# Design review: a nanobody against Chlorella TFB5

The target was TFB5 from Chlorella, a small subunit of the general transcription and DNA repair factor IIH.

Target sequence: MVQATHGVLITGDVVLIEFIRSLNEEQPPKERFIIKDLGEKNLFIKDKKVEFVQKKVAEWQQSLRFEPKKDQQQQQQQ

Starting nanobody, 124 residues: QVQLVESGGGLVQAGGSLRLSCAASGRTFFLRAMGWFRQAPGKEREFVAAISGLRDSTYYADSVKGRFTISRDNAKNTVYLQMNSLKPEDTAVYYCAATLVGKDVTSPEDYDYWGQGTQVTVSS

The site spanned two helical stretches of the target, Val15 to Glu26 and Lys56 to Leu64, and the following loop, including Arg65 and Phe66. Numbering runs sequentially along each chain, not by an antibody scheme. All structures and binding outcomes here were computed, not measured. Each design altered the best nanobody so far, called the working design, and was compared with it.

## 1. Ser52Glu and Leu100Phe

Ser52 in CDR2 hydrogen-bonded to the backbone of target Leu64 and packed against Leu64 and Phe66. Leu100 in CDR3 rested on target Phe19, Ser22 and Leu23.

Frankly, this mutant looked like a step backward in predicted binding. It had no reliable pose, so its contacts were unknown. Both replacements were larger and may have crowded the interface.

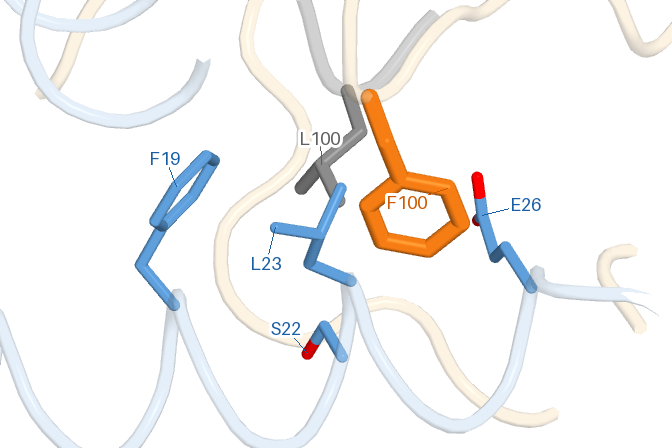
Leu100Phe laid onto the earlier pose near target Phe19, Ser22, Leu23 and Glu26, with the old side chain gray, the new one orange and target residues blue. These views use one predicted model apiece and draw its polar contacts as dashes; the discussion ignores those that don't recur across predictions.

## 2. Leu100Phe and Tyr113His

The same change at Leu100, beside target Phe19, Ser22 and Leu23, was paired with one at CDR3 Tyr113, which only grazed target Glu26.

After these changes, the binder was predicted to hold on more loosely than the working design. Its placement was again uncertain. Phenylalanine was the common suspect, although it was never tested alone.

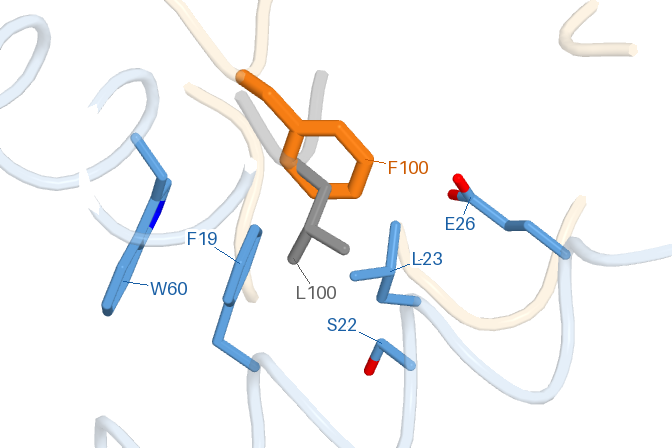
Leu100Phe with target Phe19, Ser22, Leu23, Glu26 and Trp60.

## 3. Tyr59Asn and Leu100Ile

Tyr59 in CDR2 lay against target Pro68, while Leu100 covered the target's Phe19 patch.

The pair seemed to hurt predicted binding, and no dependable complex emerged. Asparagine offered less nonpolar surface, and isoleucine branches closer to the backbone than leucine, so either could have spoiled the packing.

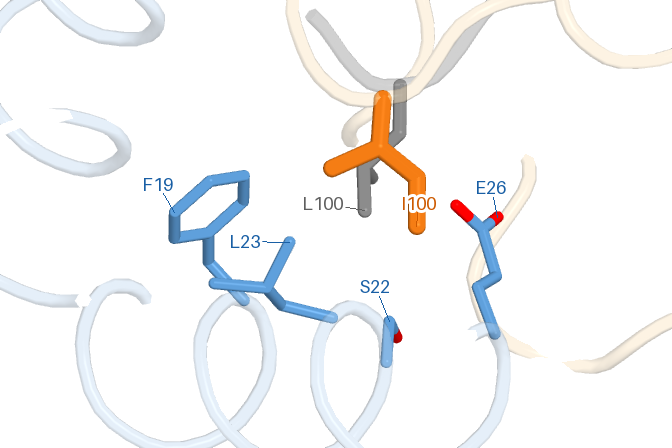
Leu100Ile with target Phe19, Ser22, Leu23 and Glu26.

## 4. Arg32Val and Leu54Val

Arg32 in CDR1 formed a salt bridge with target Glu26. Leu54 in CDR2 sat against target Val15, Trp60 and Leu64.

In the prediction, this mutant was a setback, and its pose could not be trusted. Valine had no polar group to offer Glu26 and may have been too short to fill leucine's place.

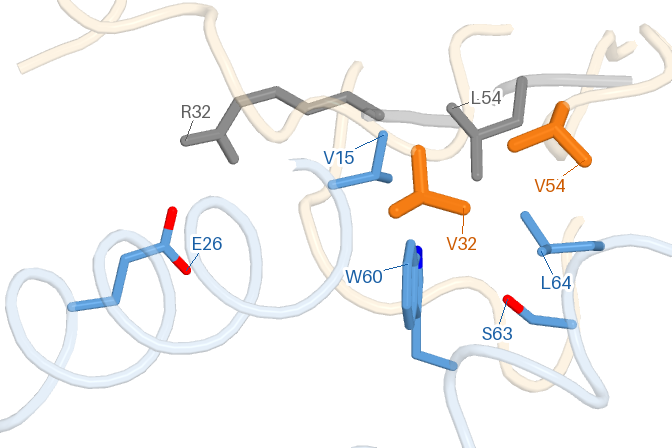
Leu54Val and Arg32Val laid onto the earlier pose, with target Val15, Glu26, Trp60 and Leu64.

## 5. Arg32Pro and Ser57Ala

Arg32 paired with target Glu26, and CDR2 Ser57 hydrogen-bonded to the backbone of target Leu64.

With these changes, the binder's expected grip was weaker than the working design's. Modelling did not settle on a convincing arrangement. Neither new side chain could hydrogen-bond, which probably removed polar anchors at both ends of the site.

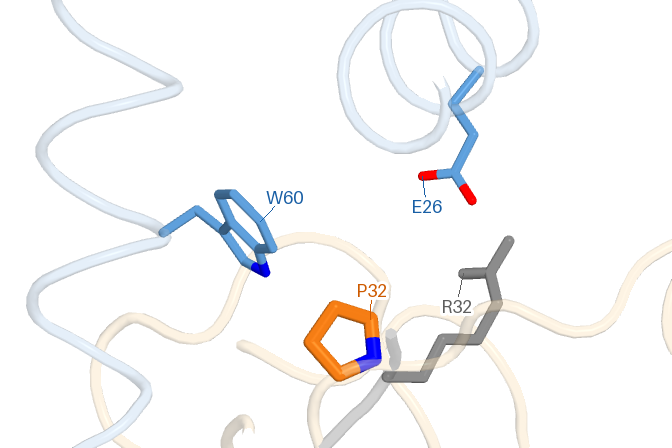
Arg32Pro laid onto the earlier pose, with target Glu26 and Trp60.

## 6. Arg32Tyr and Gly102Pro

Arg32 supplied the salt bridge to target Glu26, while Gly102 in CDR3 made only faint contact with target Ser63.

These changes appeared to help predicted binding, and the variant became the working design. Tyr32 hydrogen-bonded to Glu26, and Pro102 packed against Ser63. Binder Gln1 gained a hydrogen bond to the backbone of target Glu25, and binder Thr28 gained one to target Ser22. Binder Lys103 lost its salt bridge with target Glu59.

Tyrosine evidently reached Glu26 without needing a charge, and proline may have stiffened CDR3 while adding contact. Their contributions could not be separated.

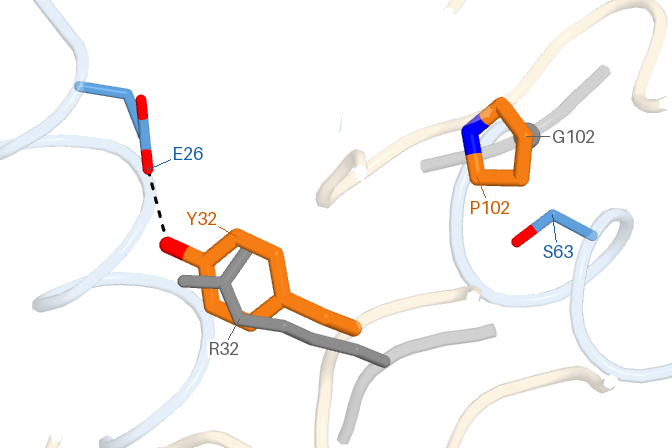
Arg32Tyr and Gly102Pro with target Glu26 and Ser63.

## 7. Tyr32His and Tyr113Lys

In the working design, both tyrosines hydrogen-bonded to target Glu26, and Tyr113 also packed against it.

This mutant looked like a large step backward in computed binding. Lys113 formed a salt bridge with Glu26, but His32 hardly reached it. Binder Thr28 traded its hydrogen bond to target Ser22 for simple packing, and binder Leu100 gained contact with Glu26. The new charge pair apparently could not replace two well-placed tyrosines.

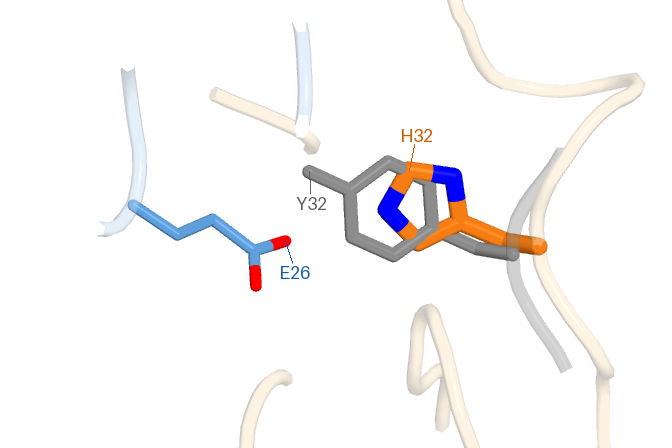
Tyr32His with target Glu26.

## 8. Gly53Arg and Leu100Ile

Gly53 in CDR2 brushed target Leu64, and Leu100 still lay on target Phe19, Ser22 and Leu23.

After these changes, the binder was predicted to hold on far more loosely than the working design. No credible pose was found. Arginine may have lacked room where glycine had been, and isoleucine had now appeared in two weaker designs.

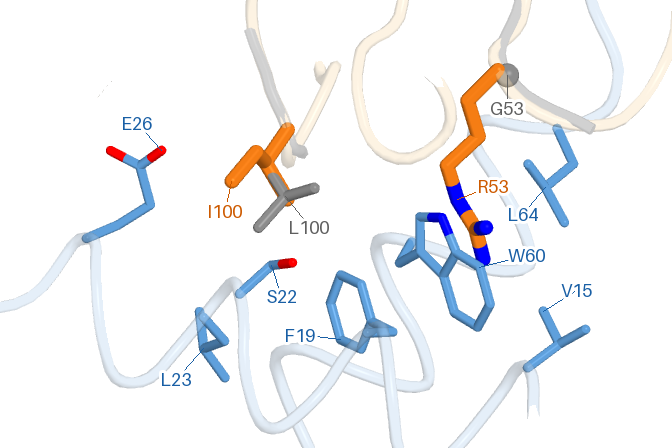
Leu100Ile and Gly53Arg laid onto the earlier pose, with target Phe19, Ser22, Leu23, Trp60 and Leu64.

## 9. Tyr59Leu and Val101Ile

Tyr59 now touched target Phe66 and Pro68. Val101 in CDR3 packed against target Phe19, Glu59 and Trp60.

The pair seemed to benefit predicted binding, and both changes entered the working design. Leu59 kept both loop contacts, while Ile101 kept valine's partners and added target Lys56. Binder Lys103 no longer sat close to the like-charged Lys56. Isoleucine's extra carbon plausibly filled the space between the helices better, though leucine may also have contributed.

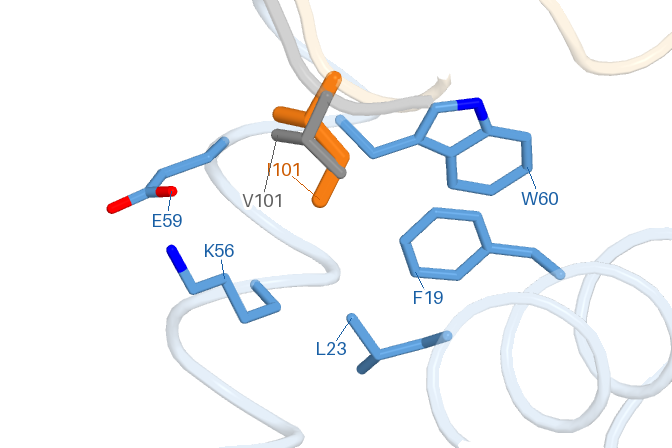
Val101Ile with target Phe19, Lys56, Glu59 and Trp60.

## 10. Ser52Asn and Leu59Tyr

Ser52 bonded to the backbone of target Leu64 and packed on Leu64 and Phe66. Leu59 contacted target Phe66 and Pro68.

Judged by predicted binding, this mutant was a step back. Asn52 lost the hydrogen bond and only skimmed target Ser63, Leu64 and Phe66, while Tyr59 kept just Pro68. Binder Ala50 lost contact with Phe66, binder Ser57 lost its bond to the Phe66 backbone, and binder Leu31 left target Trp60. Binder Arg55 gained a bond to the Leu64 backbone, but the larger side chains seemed to have loosened CDR2 overall.

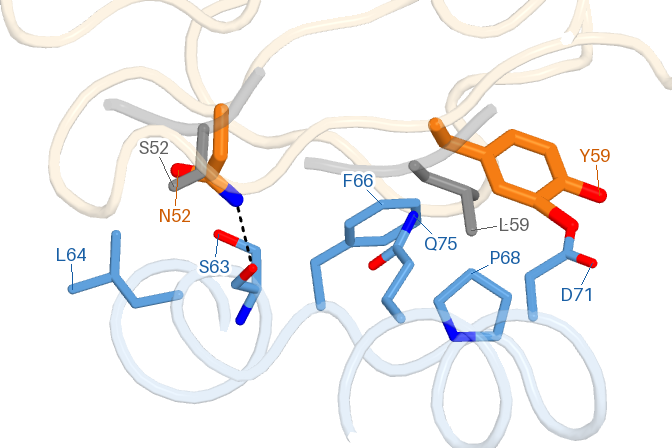
Leu59Tyr and Ser52Asn with target Ser63, Leu64, Phe66 and Pro68.

## 11. Ser52Asp and Val105Pro

Ser52 held the backbone of target Leu64, and both it and CDR3 Val105 touched target Phe66.

With these changes, the modelled hold was much looser than the working design's. Both new residues still packed, but Asp52 lacked the backbone bond. The links from binder Ser57 to Phe66 and binder Leu31 to target Trp60 also disappeared. Aspartate normally cannot donate a hydrogen bond, and burying its charge was probably costly. Proline's share of the loss was unclear.

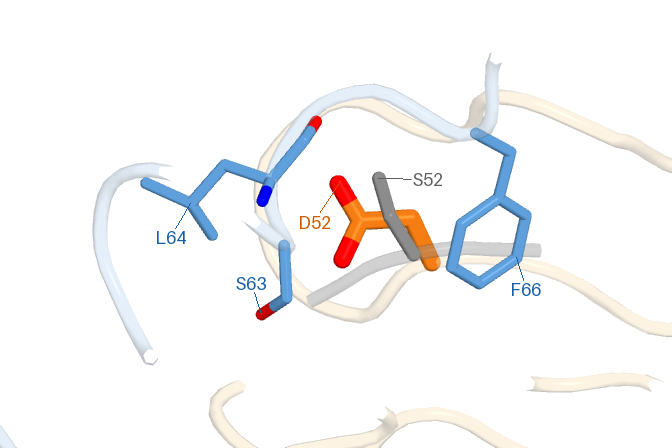
Ser52Asp with target Ser63, Leu64 and Phe66.

## 12. Leu54Val and Leu100Val

Leu54 contacted target Val15, Trp60 and Leu64, and Leu100 contacted target Phe19, Ser22 and Leu23.

The pair appeared to hurt predicted binding severely. Val54 no longer reached Trp60, and Val100 retained only Phe19. Binder Phe30 picked up Val15, but hydrogen bonds from binder Thr28, Tyr32 and Ser57 were lost. Shortening both leucines probably left the core underfilled. Together with the phenylalanine and isoleucine variants, this suggested that position 100 depended on leucine's shape as well as its hydrophobicity.

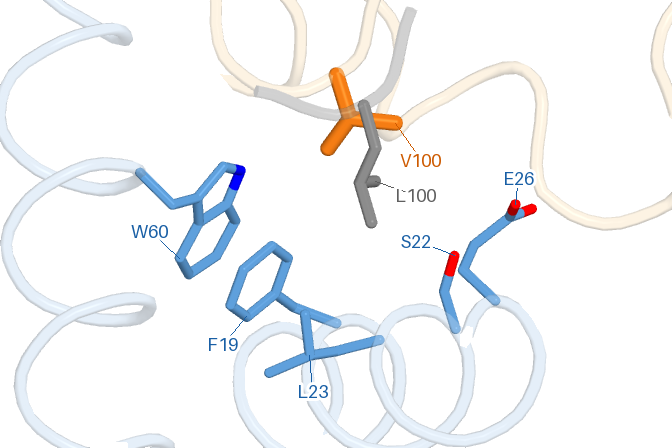
Leu100Val with target Phe19, Ser22, Leu23, Glu26 and Trp60.

## 13. Ser52Asn and Pro102Asn

Ser52 sat against target Leu64 and Phe66, bonded to the Leu64 backbone. Pro102 packed on target Ser63.

This mutant came out as a major setback in the prediction. Asn52 kept serine's contacts this time, including the hydrogen bond, but Asn102 scarcely met Ser63. Binder Arg55 left Leu64, and binder Ser57 again lost its bond to Phe66. Keeping the bond at position 52 was therefore not enough. Serine's small size, proline's rigidity or both may have mattered.

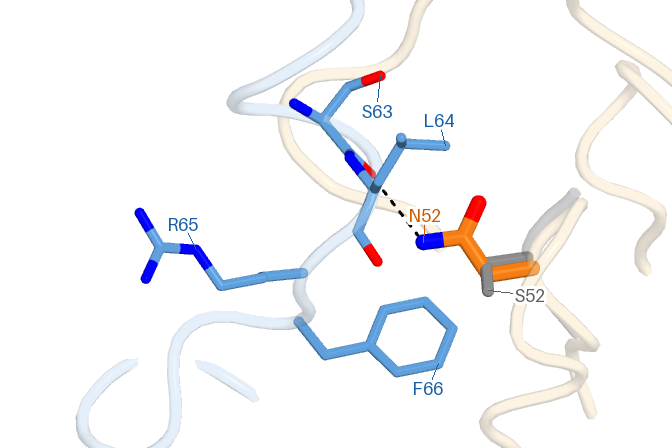
Ser52Asn with target Ser63, Leu64, Arg65 and Phe66.

## 14. Tyr32Asp and Ile101Tyr

Tyr32 hydrogen-bonded to target Glu26, and Ile101 nestled among target Phe19, Lys56, Glu59 and Trp60.

After these changes, the binder was expected to hold on far less tightly than the working design. Its position on the target was unresolved. Aspartate would likely repel Glu26, and tyrosine may have overfilled a space that accommodated valine and isoleucine.

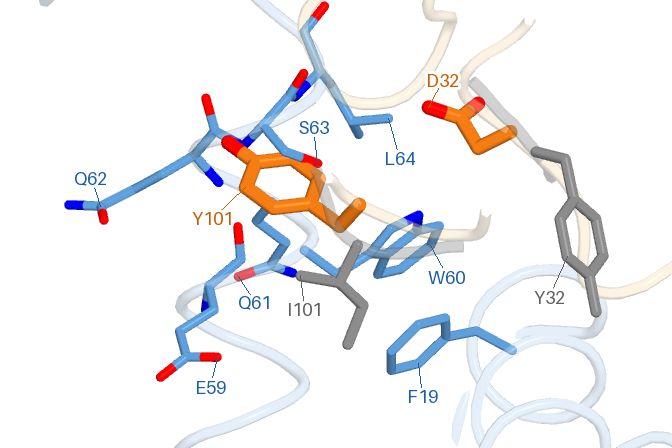
Ile101Tyr and Tyr32Asp laid onto the earlier pose, with target Phe19, Glu59, Trp60 and Ser63.

## 15. Arg55Leu and Asp112Arg

Arg55 in CDR2 packed on target Leu64. Asp112 in CDR3 placed a negative charge near target Glu26.

The pair seemed to help predicted binding, and both changes joined the working design. Leu55 packed on Leu64 and also target Arg65. Arg112 packed against Glu26 and hydrogen-bonded to its backbone, rather than forming a salt bridge. Binder Leu100 gained packing against Glu26, while binder Tyr113 lost it.

Replacing aspartate probably relieved repulsion, and leucine offered a neutral surface beside the positive Arg65. Either could explain the gain.

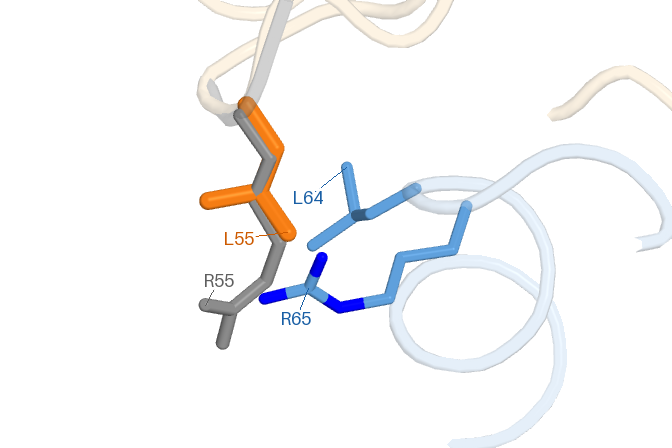
Arg55Leu with target Leu64 and Arg65.

## 16. Leu31Tyr and Leu55Tyr

Leu31 in CDR1 packed against target Glu18, Phe19 and Trp60, and Leu55 against target Leu64 and Arg65.

This mutant looked like a step down in computed binding. Tyr31 kept Glu18 and Trp60 and bonded to Trp60 through its own backbone, but lost Phe19. Binder Thr28 also lost its bond to target Ser22. Tyr55 kept leucine's contacts, which pointed tentatively to a poorer fit in CDR1.

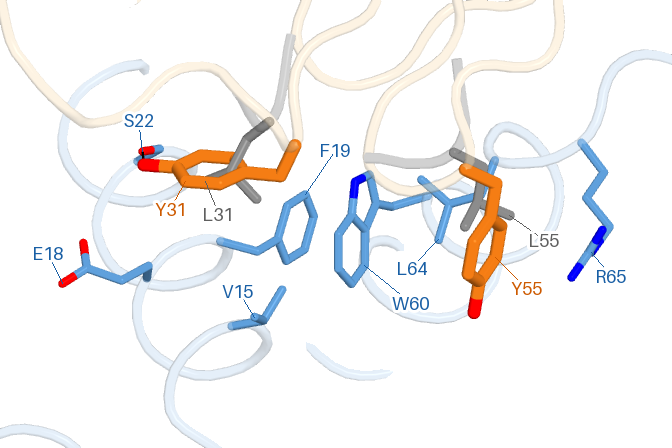
Leu31Tyr and Leu55Tyr with target Glu18, Phe19, Trp60, Leu64 and Arg65.

## The final design and what the target favored

Design 15 was the best overall, carrying Arg32Tyr, Arg55Leu, Tyr59Leu, Val101Ile, Gly102Pro and Asp112Arg. It was predicted to bind far better than the starting nanobody, with a confidently modelled interface.

Final sequence: QVQLVESGGGLVQAGGSLRLSCAASGRTFFLYAMGWFRQAPGKEREFVAAISGLLDSTLYADSVKGRFTISRDNAKNTVYLQMNSLKPEDTAVYYCAATLIPKDVTSPEDYRYWGQGTQVTVSS

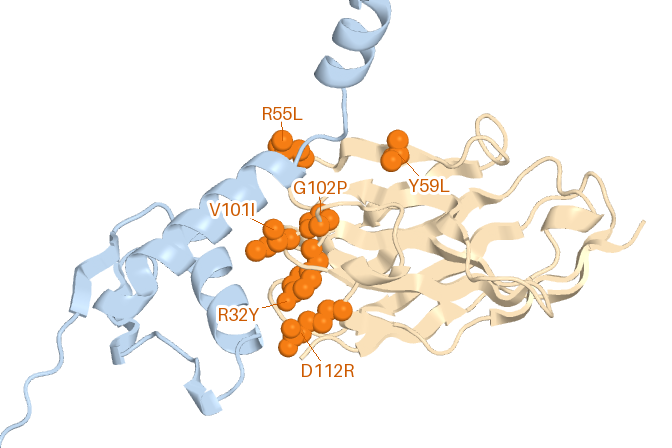
The final complex, with the target pale blue, the binder pale orange and side chains that differ from the start as orange spheres.

Because changes came in pairs, the preferences at individual positions remained inferences. On the target's hydrophobic face around Phe19, Trp60 and Leu64, the predictions favored medium-sized aliphatic side chains: leucine at binder positions 31, 54 and 100, and isoleucine at 101, followed by Pro102 against target Ser63.

Along the target's Leu64 to Phe66 stretch, they favored small binder serines at 52 and 57 for backbone hydrogen bonds, with Leu55, Leu59, Ala50 and Val105 packing around them. At target Glu26, they favored hydrogen-bond donors with enough reach, namely binder Tyr32, Tyr113 and Arg112.

The predictions argued against acidic residues near target Glu26, anything larger than serine at binder position 52, shortening the core leucines, and aromatic rings at binder positions 31, 100 or 101.